Reading the interface of a minibinder for a glutaredoxin family protein

The starting design is an 83-residue minibinder that lays two helices against its target, a glutaredoxin family protein from Rothia kristinae. Nothing here has been made or tested, and all structures and binding effects are computed predictions.

Target sequence: MSAAVSPSAAAGSAGSAPRLELLTSAGCHLCEQARRDLDAVTGEFGLDWSARDIDGDPQLLRRYGTEIPVLLIDGTPRDFWRIDVPRLRRLLAGLLAGRDPEA

Starting design: QSELDRVLRFFRRKLRDAYPGVEVEIEKIPGTNIVEVTINVEDEEILEEIARKVLRAIGRRLREYNFSVIVYNIAKNITLPPQ

Structure prediction before any mutation:
């Protein structure tokens, strides 16, 4: 069963490829493991992810500072601190199939 | 209330997953509106980080149920077994 979305296939599905972003901070002891977990899971699905350092944004620090690292998918917080990898696999598989299993 | 119990179980798991080498317990103190988070941490930087997460992230969520949260660290205060 294919769960991967190629760059060209993602465009054909009205931008159905999920956008993964990890909110981080310089003093974040948990962020390295979250990066490793994201690298592994997105590699399984052929997806990319990006990091956003929130140290320069006082409102984001107030909102998210004690929950970092925070995993956003399409702008929505989905996990924090240690990433639940089995859950993330299920979530990404569902999103690529056009269904949010947590909706 | 059962929803608060689910929230406490959720945060217990989140803390234990985040800090797998740290003993973590979360319990309501009977007869009070106080939740106690008990940890066993000798590393001061890790202790400070956990305390911030508990007091701010968990505390914020618990205020929705009219509960407050405190942190107790066994490692710095245990020289004898409890009475």
């Amino acid at each position: 069963m294919s769960a991967a979305v190629s760059p060209s296939a993602a465009a054909g599905s009205a931008g159905s490829a999920p956008r993964l972003e990890l909110l981080t901070s310089a003093g974040c002891h948990l962020c390295e493991q979250a990066r490793r977990d994201l690298d592994a899971v997105t590699g399984e699905f052929g997806l990319d992810w990006s990091a956003r350092d929130i140290d320069g944004d006082p409102q984001l620090l107030r909102r998210y500072g004690t929950e970092i690292p925070v995993l956003l998918i399409d702008g929505t917080p989905r996990d924090f601190w240690r990433i639940d990898v089995p859950r993330l696999r299920r979530l990404l598989a569902g999103l690529l199939a056009g269904r949010d299993p947590e909706a | 209330q059962s929803e608060l119990d689910r929230v406490l179980r959720f945060f217990r798991r989140k803390l234990r997953d985040a800090y797998p080498g740290v003993e973590v317990e979360i319990e309501k103190i009977p007869g009070t509106n106080i939740v106690e988070v008990t940890i066993n941490v000798e590393d001061e930087e890790i202790l400070e980080e956990i305390a911030r997460k508990v007091l701010r992230a968990i505390g914020r969520r618990l205020r929705e149920y009219n509960f407050s949260v405190i942190v107790y660290n066994i490692a710095k205060n245990i020289t004898l077994p409890p009475q």

The binder's first helix runs along the target's D79, F80, W81 and R82 and reaches target L30, while binder R13 forms a salt bridge with target D84. The second helix faces the target's H29, T66, E67 and I68 and also touches W81. Every mutation is in the binder, and each trial is made from, and compared with, the best design so far.

Trial 1. Judge the D17A variant: does binding to the target drop?

Prediction: No, it climbs. In the first helix, binder D17 rests against target R82 without forming a salt bridge, and alanine keeps that contact. Burying part of an unpaired charge is costly, so a small, helix-friendly side chain may suit the spot better. The gain comes even though binder K53 loses its hydrogen bond to the backbone of target I68. D17A is carried forward.

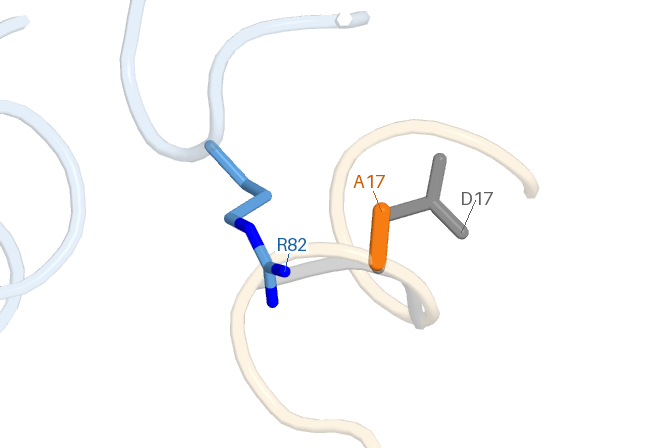
D17A beside target R82, with the old side chain in gray, the new one in orange and target residues in blue. These views use one predicted model apiece and draw its polar contacts as dashes; only those that persist from model to model count as bonds in the text.

Trial 2. Does F11Y/F67Y/N73D undermine what the best design so far does well against the target?

Prediction: No, it builds on it. Going into this trial, binder F11 in the first helix touches target W81; tyrosine keeps an aromatic ring there and touches target F80 as well. Binder positions 67, in a loop, and 73, in a strand, have no lasting contact with the target before or after. The wider aromatic contact is a plausible cause, but the mutations arrive together and none can take the credit alone. All three are kept.

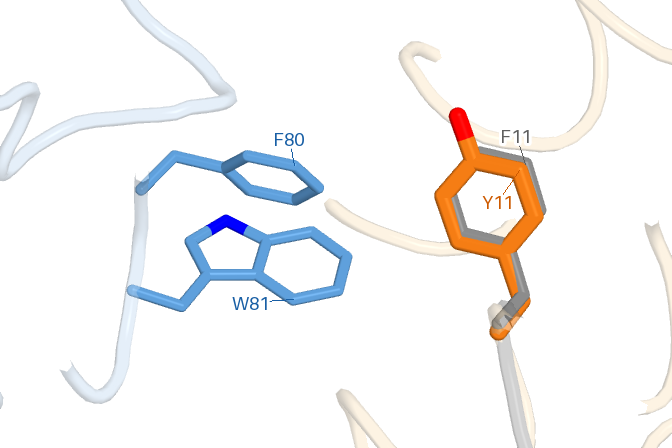
F11Y with target F80 and W81.

Trial 3. Can you tell whether the F10W variant binds more tightly or more loosely than the best design so far?

Prediction: Much more loosely. Binder F10, in the first helix, lies against target F80, and so does the tryptophan. The larger ring system may fit the space poorly, but the contacts do not explain the loss. F10 stays.

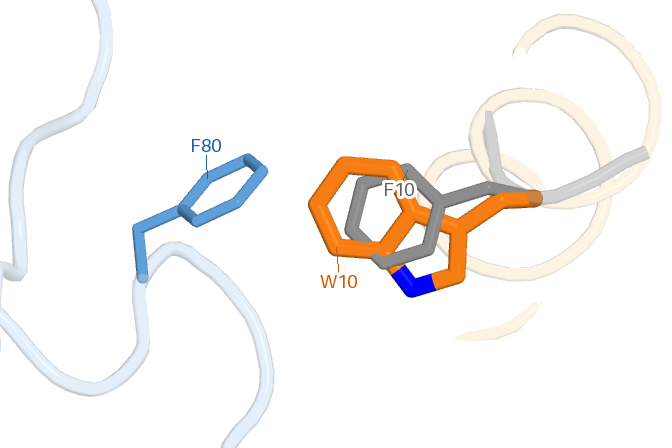
F10W next to target F80.

Trial 4. Would the A18P variant bind the target more weakly or more strongly?

Prediction: Far more weakly, most likely. Binder A18 sits at the end of the first helix, against target L30. With proline, the model finds no reliable placement for the binder. Proline cannot donate a backbone hydrogen bond and may distort the helix just where it meets the target. The mutation is dropped.

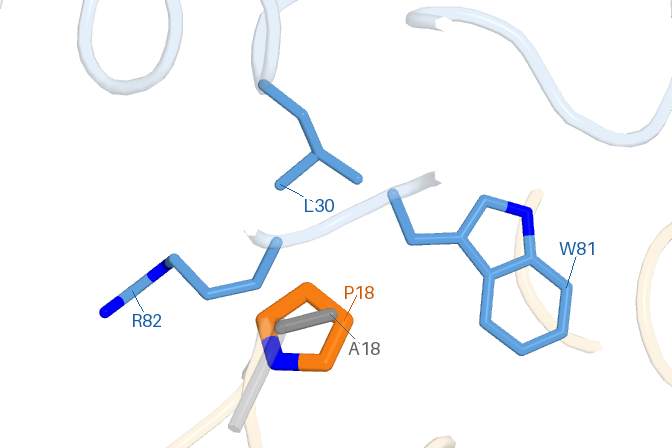
A18P with target L30, W81 and R82.

Trial 5. Would the Y19H variant outcompete the best design so far for the target?

Prediction: No, plausibly it would lose by a wide margin. Binder Y19, in the loop after the first helix, only grazes target L30, yet histidine leaves the binding mode uncertain. So light a contact hardly accounts for this; perhaps the larger, less polar tyrosine ring also supports the binder's own fold. Y19 is retained.

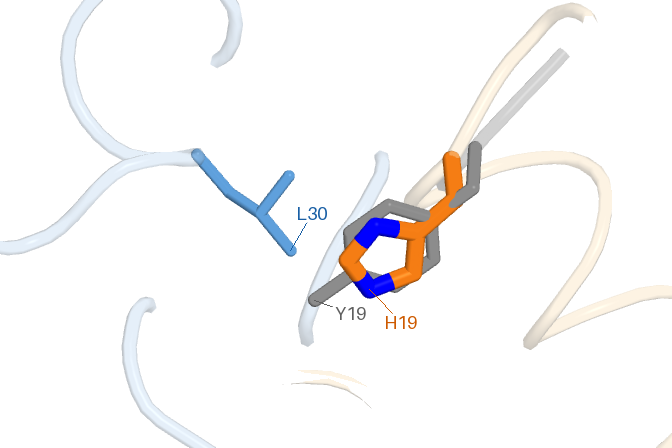
Y19H near target L30, with the variant overlaid on the earlier design's pose.

Trial 6. Judge K14A/L15I/I46F: does binding drop?

Prediction: Yes, steeply, and no dependable pose remains. Binder K14, in the first helix, forms a salt bridge with target D79, hydrogen bonds to the backbone of target F80 and R82, and lies against target F80 and W81. Alanine has neither the reach nor the charge for this. Binder L15 also contacts target W81, while binder I46, in the second helix, just brushes target H29. Losing the lysine is the likeliest cause, though this trial cannot separate the three. None is kept.

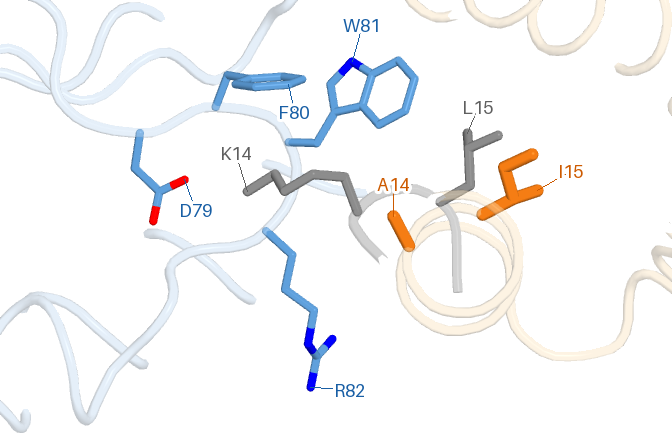
K14A and L15I with target D79, F80, W81 and R82.

Trial 7. Does R56G undermine the hold of the best design so far on the target?

Prediction: No, it strengthens it. Binder R56, in the second helix, rests on target T66, which glycine scarcely reaches. The gains appear at its neighbours: the backbone of binder A57 now hydrogen bonds to target T66, and binder K53 picks up target L30 and regains its bond to the backbone of target I68. Glycine usually destabilizes a helix, but removing the long arginine may let this one settle closer to the target. R56G is carried forward.

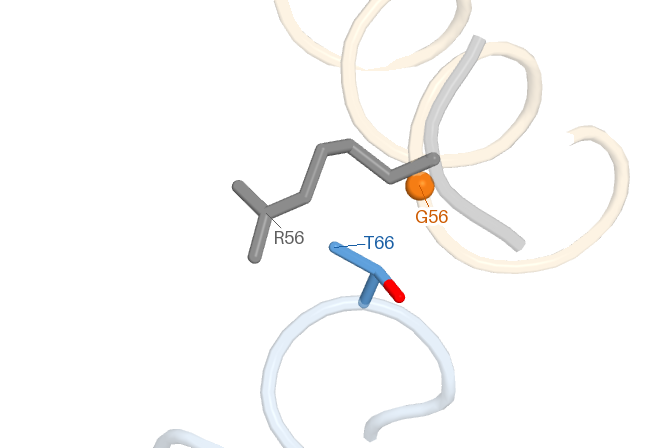
R56G beside target T66.

Trial 8. Can you tell whether the R52N variant binds more tightly or more loosely?

Prediction: Neither; it binds about as well. Binder position 52, in the second helix, makes only glancing contact with target T66 as either arginine or asparagine. Binder E49 gains a hydrogen bond to the backbone of target H29, with no clear benefit. The best design so far is unchanged.

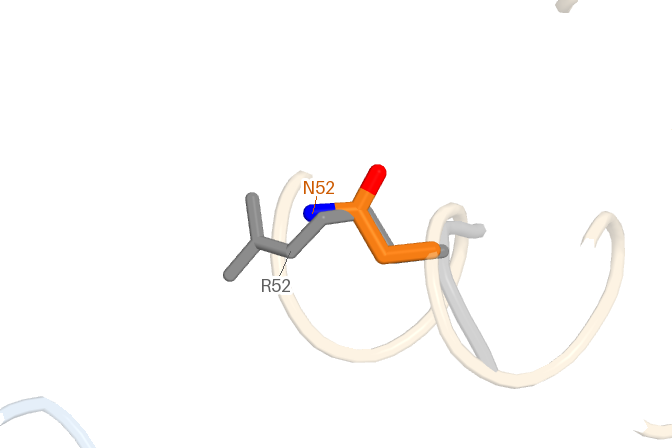
R52N, with no target residue close enough to be drawn.

Trial 9. Would the R52H variant bind more weakly or more strongly?

Prediction: Probably neither; the two are roughly equal. Histidine makes fuller contact with target T66 than arginine does, and binder E49 again gains the bond to the backbone of target H29. Three quite different side chains fare alike, which suggests that position 52 lies at a tolerant edge of the interface. R52 stays.

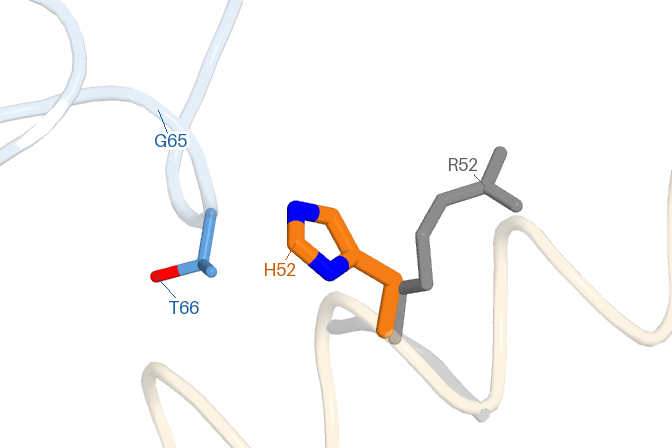
R52H with target G65 and T66.

Trial 10. Would A57Y outcompete the best design so far?

Prediction: No, plausibly it would lose. Binder A57, in the second helix, touches target T66 and bonds to it through its backbone. Tyrosine keeps both contacts and extends to target E67, F80 and W81, but binder Y11 loses its contacts with those same two aromatic residues. The new ring seems to displace a useful one, so a residue that touches more of the target need not improve the whole. A57 is retained.

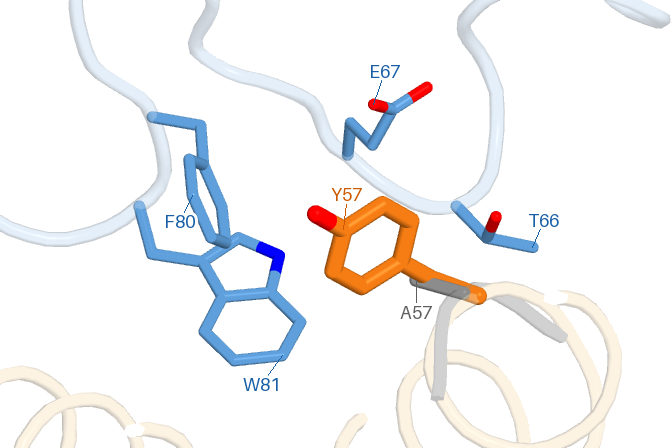
A57Y among target T66, E67, F80 and W81.

Trial 11. Judge A17V/E49G/R52Q: does binding drop?

Prediction: Yes, sharply. Valine at binder position 17 still touches target R82, and glutamine at 52 skims target T66 as arginine does. Binder E49, in the second helix, lies against target H29 and hydrogen bonds to it, whereas glycine makes no lasting contact. Binder K53 also loses target L30 and its bond to the backbone of target I68. E49G is the natural suspect, but valine and glycine both suit helices poorly and the blame may be shared. The set is discarded.

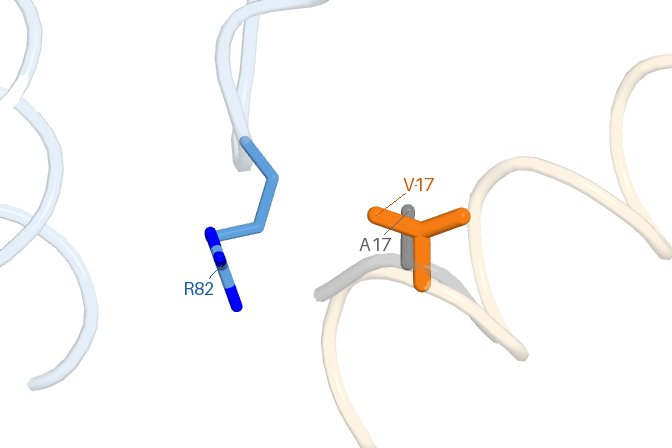
A17V beside target R82.

Trial 12. Does F10V/K14Y/A57V undermine what the best design so far does well?

Prediction: Yes, severely, and the binder can no longer be placed with confidence. Valine at binder position 10 removes the ring that meets target F80, tyrosine at 14 cannot form a salt bridge with target D79, and valine at 57 adds a branched side chain close to target T66. Any of these could contribute, and none is kept.

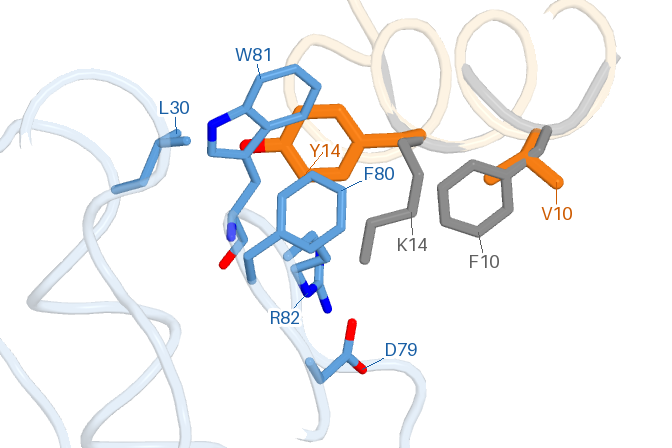
K14Y and F10V with target L30, D79, F80, W81 and R82, the variant overlaid on the earlier design's pose.

Trial 13. Can you tell whether F10A/K14P/I46R binds more tightly or more loosely?

Prediction: Far more loosely, with no trustworthy pose. Alanine strips away the binder ring that contacts target F80, and proline both removes the lysine and probably bends the first helix. Arginine puts a charge at binder position 46, where isoleucine lightly touches target H29. The separate effects cannot be untangled, and all three are dropped.

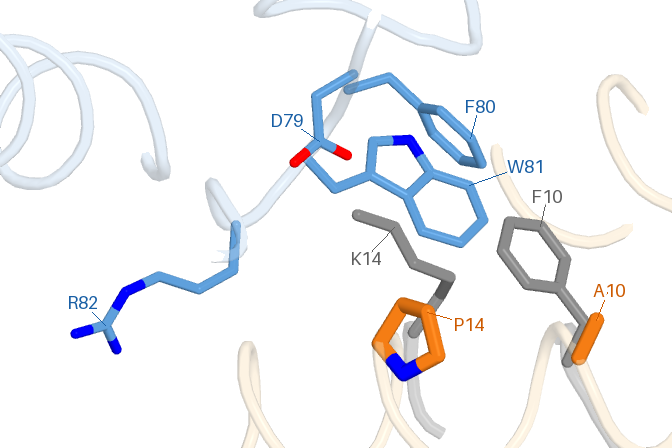
K14P and F10A with target D79, F80, W81 and R82, the variant overlaid on the earlier design's pose.

Trial 14. Would the E49T variant bind more weakly or more strongly?

Prediction: More weakly, most likely. Threonine still touches target H29 but loses the glutamate's hydrogen bond to it, and binder K53 slips off target L30. This suggests that the position needs a polar group with enough reach to bond to the histidine, which also fits the earlier variant containing E49G. E49 stays.

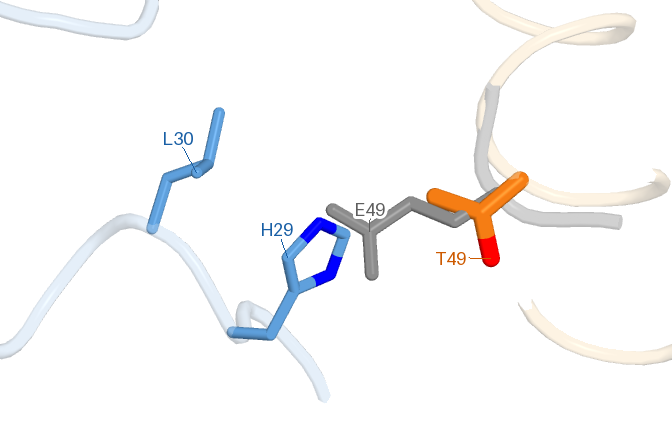
E49T with target H29 and L30.

Trial 15. Would K14F outcompete the best design so far?

Prediction: No, plausibly it would lose heavily. Here the binder's lysine is replaced alone, and that is enough to leave the pose unresolved. A phenyl ring might seem a match for target F80 and W81, but it can neither pair with target D79 nor donate hydrogen bonds to the target backbone. The mutation is dropped.

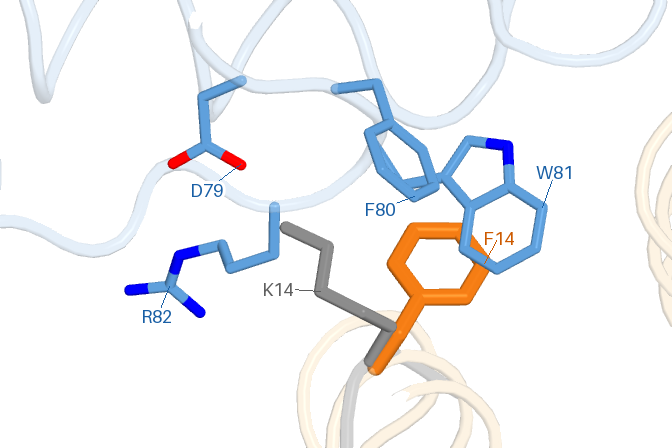
K14F with target D79, F80, W81 and R82, the variant overlaid on the earlier design's pose.

Trial 16. Judge the K14M variant: does binding drop?

Prediction: Yes, by a great deal, and again no reliable pose emerges. Methionine is long and flexible like lysine, so in principle it could lie along target F80 and W81, but it lacks the charged amino tip. The inference, consistent with every replacement tried here, is that the salt bridge and hydrogen bonds are what make binder K14 so important. It stays.

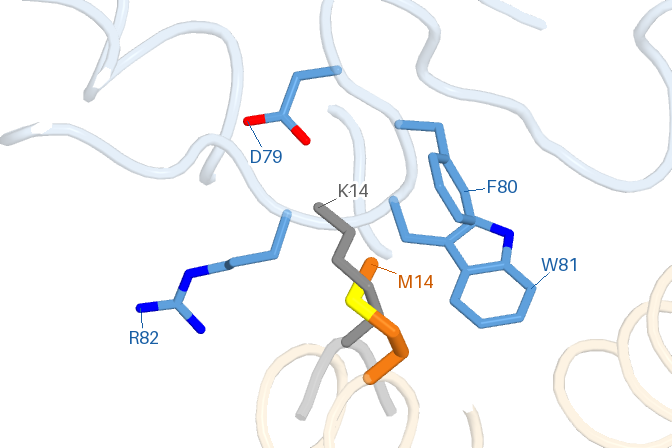
K14M with target D79, F80, W81 and R82.

Trial 17. Does L15Q/E45K/K53F undermine the best design so far?

Prediction: Yes, badly, leaving the binder's placement in doubt. Glutamine puts a polar group where binder L15 meets target W81. E45K reverses a charge in the second helix, at a position that only brushes target H29. Binder K53 lies against target L30 and W81 and bonds to the backbone of target I68, a bond that a phenylalanine side chain cannot make. No mutation can be singled out, and none is kept.

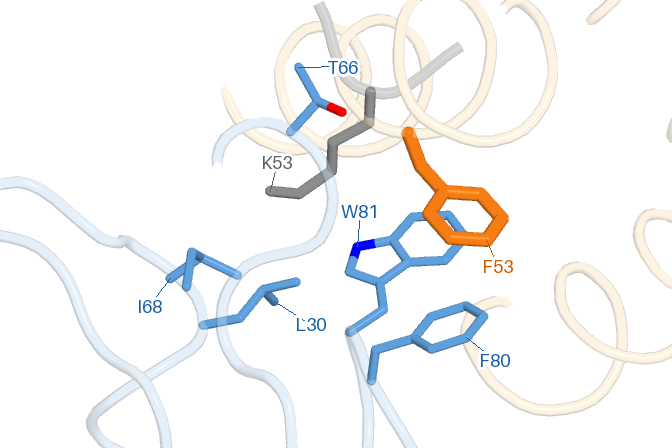
K53F with target L30, T66, I68, F80 and W81.

The best design overall is the one from trial 7, carrying F11Y/D17A/R56G/F67Y/N73D. It is predicted to bind far better than the starting design, and its interface is modelled with confidence.

Final design: QSELDRVLRFYRRKLRAAYPGVEVEIEKIPGTNIVEVTINVEDEEILEEIARKVLGAIGRRLREYNYSVIVYDIAKNITLPPQ

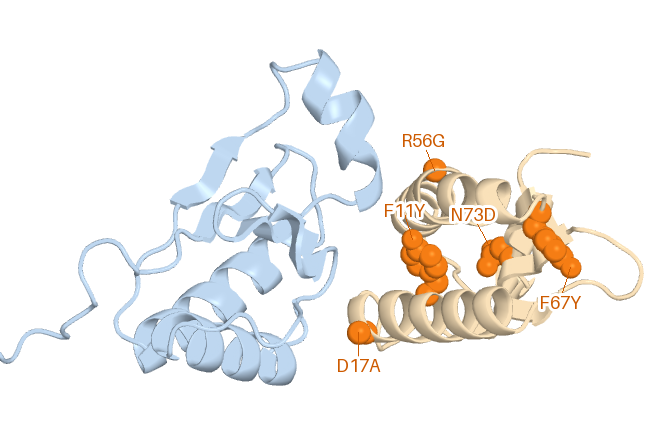
The whole final complex, with the target in pale blue, the binder in pale orange and the side chains that differ from the start as orange spheres.

For this target, the predictions favor a lysine at binder position 14, pairing with target D79 and bonding to the backbone of target F80 and R82. Around it they favor aromatic and hydrophobic cover for target F80 and W81, supplied by binder F10, Y11, L15 and I58, with binder A18 and Y19 against target L30. On the second helix, they favor a glutamate at 49 that reaches target H29, and the final design keeps K53 bonded to the backbone of target I68 and R60 bonded to target T66. Small residues are preferred at binder positions 17, 56 and 57, while 52 tolerates several polar side chains.

The predictions argue against an uncharged residue at binder position 14, proline in the first helix, bulkier rings at 10 or 57, histidine at 19 and a shorter side chain at 49.